Client: The target is an ArsR family transcriptional regulator from the TACK group: MEPILEILKDGKWHSIKEIEEKTKLHEYKLQIIIGFLTNFNFVEMRKDRGEIKAAPDFLRIIRTEKPK

The starting nanobody, numbered sequentially, is: QVQLQESGGGLVQAGGSLRLSCAASGGTSSIYDVGWFRQAPGKEREFVAASDLRTGDTYYADSVRGRFTISRDNAKNTVYLEMNSLKPEDTAVYYCAAETRFRFFVTRPENWAFWGQGTQVTVSS

Computed backbone of the complex, before any changes:
């Protein structure tokens, strides 16, 4: 979860392939995590391109949270 | 299990319009994405259009963008494909599809678990 949030903090579109490479998470785990984020409207999707971006309200939340 | 039934196919003149329907039943509350694919004789099944039912986002193949519209009637559990400005190249069997798991891509036939039987669309010149 944390590595994905760090990628999303820039507020830009990121491909699923990029996220997989940077996080070293298997596609199955990414589908579970991103499916959860999508269900709560925390991310926006481009399903013709396989890209995600933090939704505006969620972006504000993840930029104010401090890692432990 | 999700069951899908297409209807509304037929013969139409080039430049004409046709609306396909896809009735969904069985576990329809679990559907993430609905879509339409088509297959011409001797060709692979190709993506036409899709809708993410949670967000309302829609996606179209470049070959149909601006001519086809995917829409939904939630009360009837029915998905539509409105086809305008039809061309002979649109002739194919059209398949409705549904997926109940989150998928990163909607354009790949292998990402879709549930399929209808297909309805023939024939566009004559």
């Amino acid at each position: 979860m944390e590595p994905i949030l760090e990628i999303l903090k820039d507020g830009k579109w990121h491909s699923i392939k990029e996220i997989e490479e940077k996080t070293k998470l298997h596609e199955y785990k990414l589908q579970i995590i991103i499916g959860f984020l999508t269900n709560f409207n925390f991310v926006e999707m481009r399903k013709d391109r396989g890209e995600i971006k933090a939704a505006p309200d969620f972006l504000r939340i993840i930029r104010t949270e401090k890692p432990k | 299990q999700v069951q899908l039934q297409e209807s509304g196919g037929g013969l139409v003149q080039a430049g004409g319009s046709l609306r396909l329907s896809c009735a969904a039943s069985g576990g329809t509350s679990s559907i993430y994405d609905v879509g339409w694919f088509r297959q011409a004789p001797g060709k692979e099944r190709e993506f036409v259009a899709a809708s993410d039912l949670r967000t309302g986002d829609t996606y179209y193949a470049d070959s149909v963008r601006g001519r086809f519209t995917i829409s939904r009637d939630n009360a009837k559990n029915t998905v539509y494909l409105e086809m305008n400005s039809l061309k002979p190249e649109d002739t194919a069997v059209y398949y409705c599809a549904a997926e109940t798991r989150f998928r990163f891509f909607v354009t790949r036939p292998e990402n879709w678990a549930f399929w209808g039987q297909g309805t023939q669309v024939t566009v004559s010149s």

Consultant: All structures and binding effects here are predicted, not measured.

Client: Round one is D57S/F105H/A113S. In the binder, CDR3's F105 rests against target R49 and G50, CDR2's D57 grazes target M45, and A113 has no stable contact. What is the binding consequence?

Consultant: Predicted binding is essentially unaltered, so the start remains the running best. H105 keeps only G50, and neither serine engages the target, suggesting the lost contacts matter little.

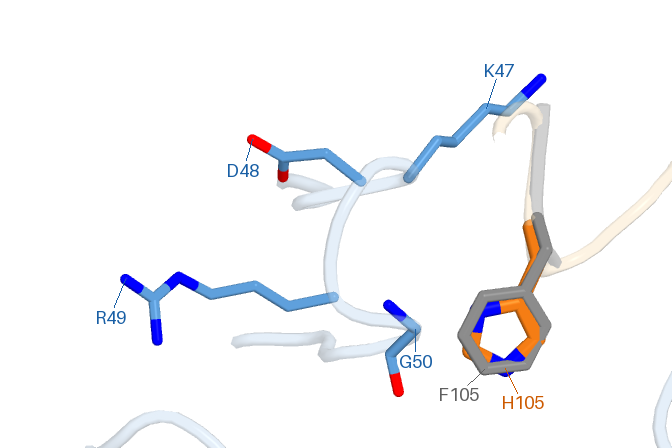
F105H beside target K47 to G50, with the old side chain gray, the new orange and the target blue. Dashes in these pictures mark polar contacts in a single prediction; the description keeps to bonds found in a majority of the models.

Client: Does binding survive T55S/F105H/W112F intact? F105 lies against target R49 and G50, while T55 in CDR2 and W112 in CDR3 make no lasting contact.

Consultant: Yes, and it is predicted to improve, making this the running best. H105 touches G50, while S55 and F112 stay off the target, so the contacts don't explain the gain.

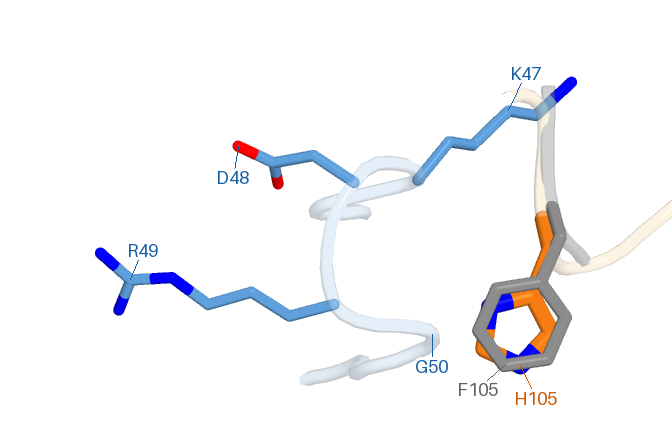
F105H near target K47, D48, R49 and G50.

Client: Does S55T/D57S/H105Y make a better binder? S55 has no target partner, D57 brushes target M45, and H105 meets target G50.

Consultant: No, it is modelled as no different, and the running best stands. Y105 regains target R49, while T55 and S57 make no stable contact. Any benefit may be small or offset.

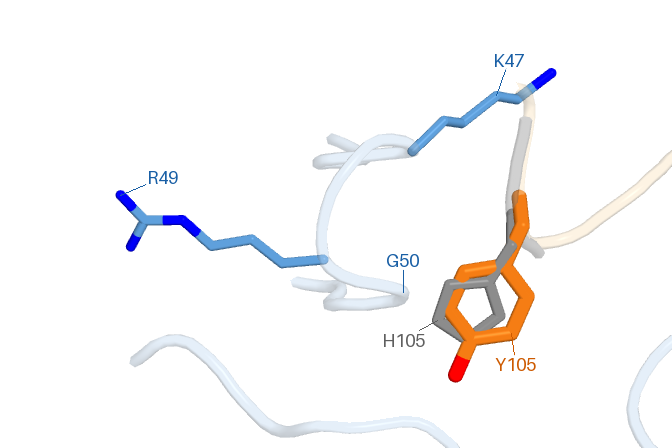
H105Y near target K47, R49 and G50.

Client: Is R54L/Y59H, in CDR2, likely to reinforce the interaction? R54 hydrogen-bonds to target N39. Y59 lies along target R46, K47 and D48 and hydrogen-bonds to K47's backbone.

Consultant: No, it is predicted to be greatly undermined. L54 merely rests on N39, and H59 keeps only K47 packing. Binder D52 and F104 gain packing on target K47 and M45 respectively, but the lost hydrogen bonds probably outweigh that.

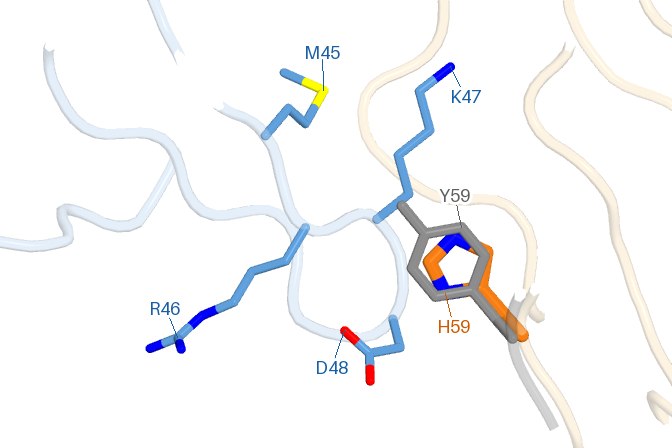
Y59H beside target M45 to D48.

Client: Might R54G/Y59F/R103S bind more poorly? R54 and Y59 have those same contacts, and CDR3's R103 makes a backbone hydrogen bond to target K47.

Consultant: Yes, poorer binding is expected. G54 loses contact, and F59, lacking the hydroxyl, loses its hydrogen bond and target R46. Those losses plausibly dominate, although S103 keeps the backbone bond and binder F102 gains one to target Q31.

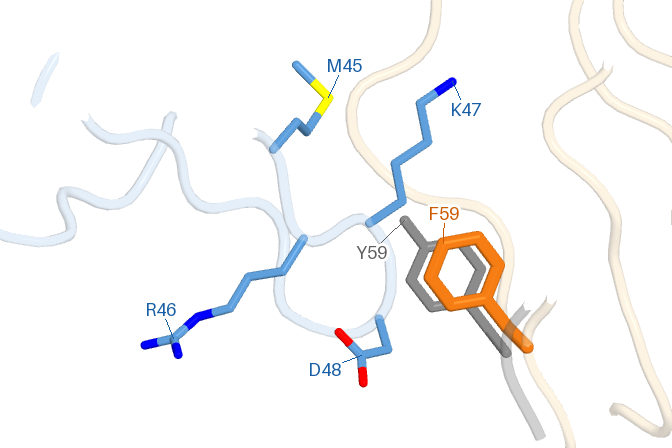
Y59F beside target M45 to D48.

Client: Would Y32K/H105Y hurt how the binder sticks? Y32, in CDR1, currently has no steady partner, and H105 touches target G50.

Consultant: No, it is predicted to help, and becomes the running best. Y105 spans target R49 and G50, binder R54 gains a hydrogen bond to target N41, and K32 makes no stable contact. The larger ring may contribute, but H105Y also appears in round three's tie, so it can't take sole credit.

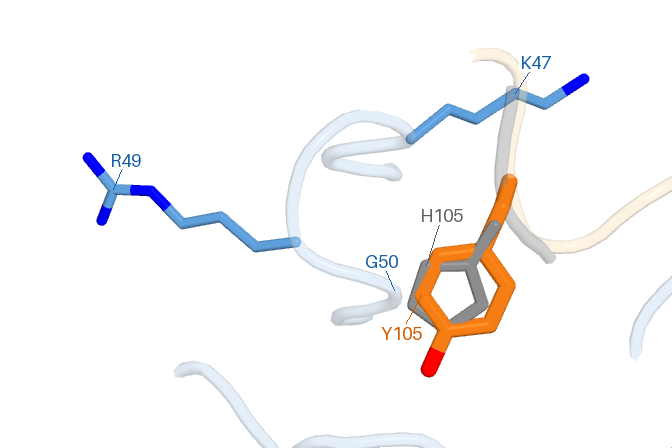
H105Y alongside target K47, R49 and G50.

Client: Summarise the effect of R54T/F104Q/Y105H. R54 now bonds to target N41 and T38's backbone. CDR3's F104 nestles against target I16, L30, Q31 and I34, and Y105 covers target R49 and G50.

Consultant: Sharply reduced predicted binding. T54 only skims target N39, Q104 keeps just I16, and H105 just G50. A polar glutamine probably suits that largely hydrophobic helical surface poorly, though all three positions lose contacts.

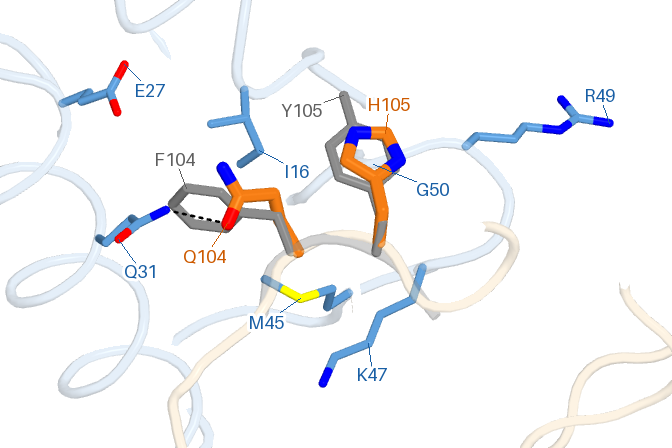
F104Q/Y105H with target I16, Q31, R49 and G50.

Client: Does binding survive K32T/R103P intact? K32 has no target partner, while R103 has its backbone bond to target K47.

Consultant: No, it weakens greatly in the prediction. T32 stays uninvolved and P103 retains the bond, but binder F102 loses target Q31. Proline may constrain CDR3 unfavorably, although its effect isn't isolated.

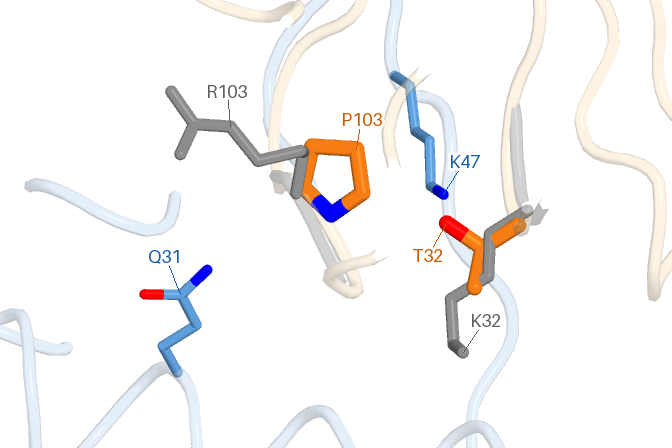
K32T/R103P with target Q31 and K47.

Client: Does Y59E/V106Q make a better binder? Y59 lines target R46 to D48, and CDR3's V106 both packs against target K47 and pairs with it backbone to backbone.

Consultant: No, a far worse one by prediction. There is no reliable bound arrangement to read contacts from. Glutamate removes the ring and might repel target D48, while glutamine replaces a compact hydrophobic group.

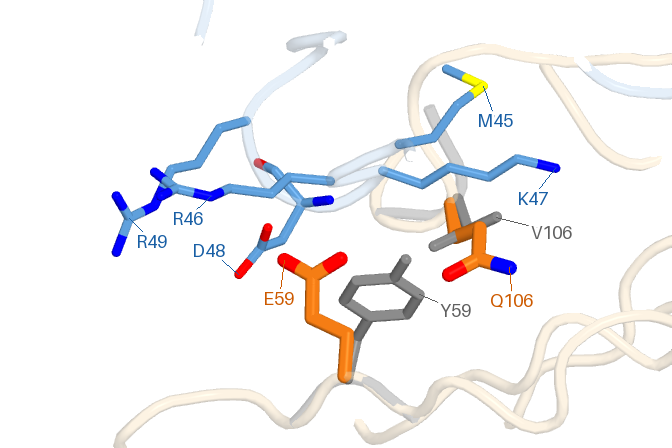
Y59E/V106Q laid onto the earlier design's pose, beside target M45 to R49.

Client: Is F102V/R103Q/F104V likely to reinforce the interaction? In CDR3, F102 covers target Q31, I34, G35, T38 and M45, R103 bonds to target K47, and F104 covers target I16, L30, Q31 and I34.

Consultant: No, the modelled interaction is severely undermined. V102 reaches only G35, V104 touches I16, I34 and M45, and Q103 keeps the backbone bond. Valines are hydrophobic but seemingly too small to cover these helices.

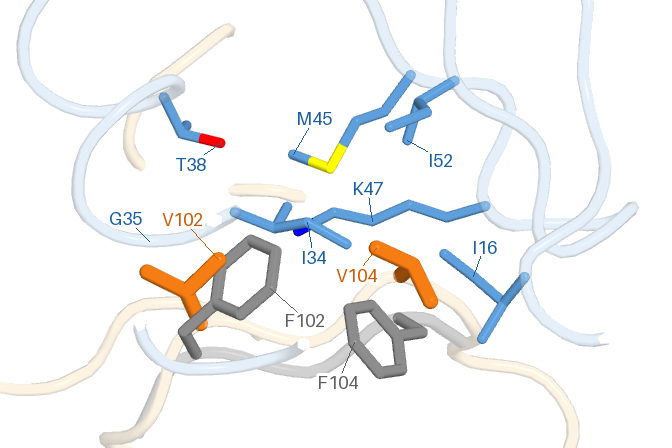
F102V/F104V with target I16, I34, G35, T38 and M45.

Client: Might Y59D/F102S/V106Q bind more poorly? Y59 and V106 both hold target K47, and F102 sits on the target helix bearing I34 and G35.

Consultant: Yes, much poorer binding is expected, and the binder can't be placed with confidence. Putting polar groups at three packing positions probably weakens its hold on both loop and helix.

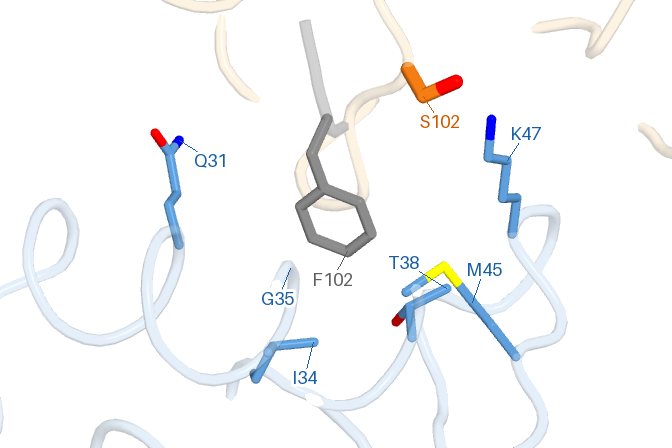
F102S with target Q31, I34, G35, T38 and M45.

Client: Would Y59F/V106L hurt how the binder sticks? Y59 lines target R46 to D48, V106 rests on target K47, and both bond to that lysine's backbone.

Consultant: Yes, it's predicted to hurt badly, despite the conservative mutations. L106 retains valine's contacts, while F59 again loses R46 and the hydrogen bond. That points to the hydroxyl, though leucine's bulk may also cost something.

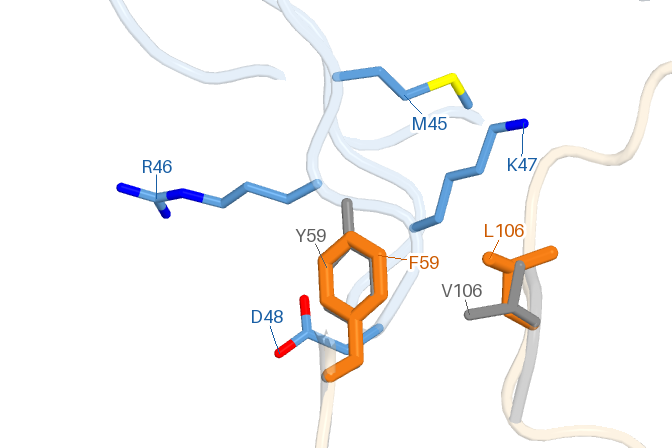
Y59F/V106L beside target M45 to D48.

Client: Summarise the binding consequence of R54Y/V106D. R54 engages target T38 and N41, and V106 lies against target K47.

Consultant: Greatly reduced predicted binding, with no trustworthy pose. Tyrosine may not reproduce arginine's hydrogen bonds. Aspartate might seem a match for K47, but binder D33 and D52 already form salt bridges with that lysine, so valine's compact nonpolar packing may be more useful.

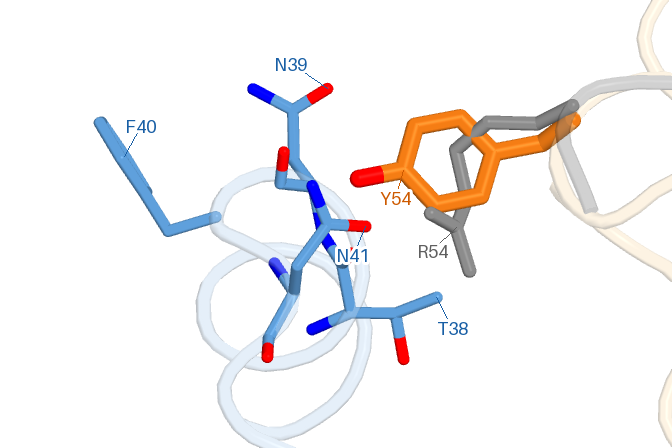
R54Y laid onto the earlier design's pose, beside target T38 to N41.

Client: Does binding survive D57W/R103Q/F104D intact? D57 grazes target M45, R103 bonds to target K47, and F104 covers the target patch around I16 and I34.

Consultant: No, computed binding falls steeply, with no dependable pose. A charge on that hydrophobic patch is probably costly, and the bulky tryptophan could contribute.

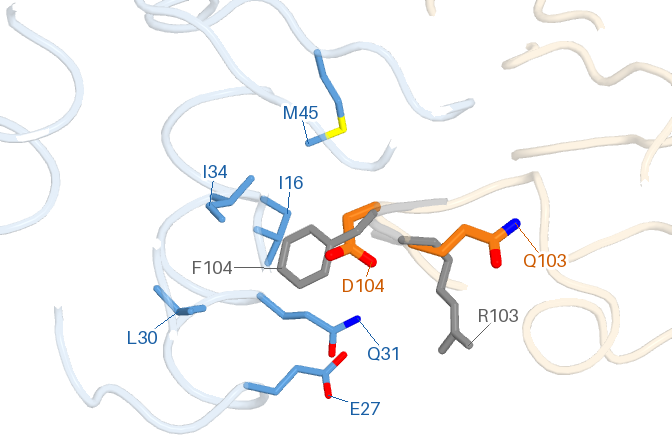
R103Q/F104D with target I16, E27, L30, Q31 and I34.

Client: Does F102Y/Y105N make a better binder? F102 contacts target Q31, I34, G35, T38 and M45, and Y105 target R49 and G50.

Consultant: No, it is predicted to be much worse. Y102 keeps only G35 and T38, and N105 merely brushes target K47 to G50. The helix site may lack room for a hydroxyl, but the ring at 105 disappears too.

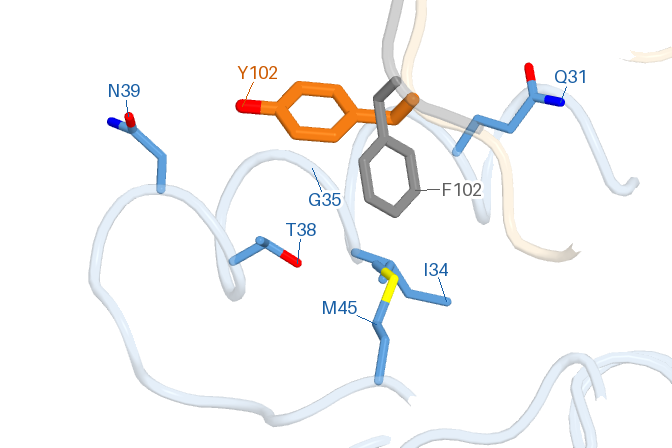
F102Y with target Q31, I34, G35, T38 and M45.

Client: Is V34M/F104P/Y105T likely to reinforce the interaction? Binder V34, in CDR1, has no stable contact. F104 covers target I16, L30, Q31 and I34, and Y105 target R49 and G50.

Consultant: No, predicted binding is heavily undermined. M34 stays off the target, P104 keeps only I16 and Q31, and T105 skims target K47 and G50. Losing both rings likely strips away packing.

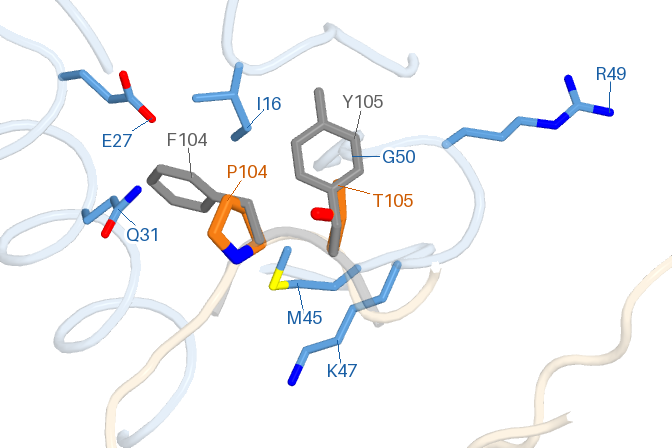
F104P/Y105T with target I16, Q31, K47 and G50.

Client: Which design is best overall?

Consultant: Round six's, carrying Y32K/T55S/F105Y/W112F. It is predicted to bind far better than the start, with a moderately confident interface: QVQLQESGGGLVQAGGSLRLSCAASGGTSSIKDVGWFRQAPGKEREFVAASDLRSGDTYYADSVRGRFTISRDNAKNTVYLEMNSLKPEDTAVYYCAAETRFRFYVTRPENFAFWGQGTQVTVSS

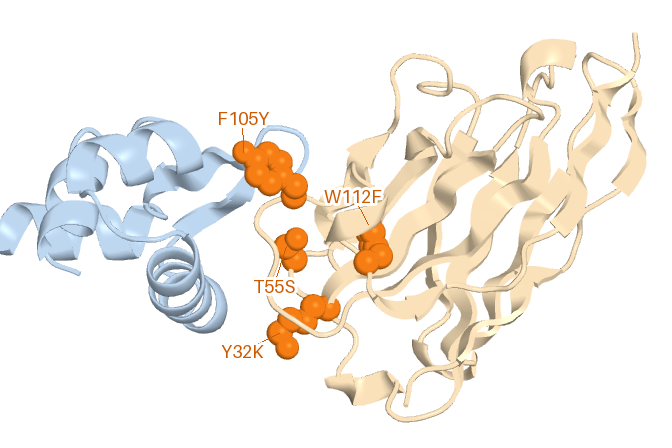
The final complex, with the target pale blue, the binder pale orange and side chains differing from the start as orange spheres.

Client: What does this target want from a binder?

Consultant: The predictions favor phenylalanines at binder 102 and 104 against the target's helices, and a ring at 105, tyrosine in the best design, over target R49 and G50. They favor surrounding target K47 with salt bridges from D33 and D52, backbone bonds from 103 and 106, a compact valine at 106, and Y59 with its hydroxyl. Arginine at 54 supplies hydrogen bonds to target T38 and N41.

They disfavor small or polar replacements at 102 and 104, acids at 59 or 106, and prolines at 103 or 104. Since every round combines mutations, each single-position preference remains an inference.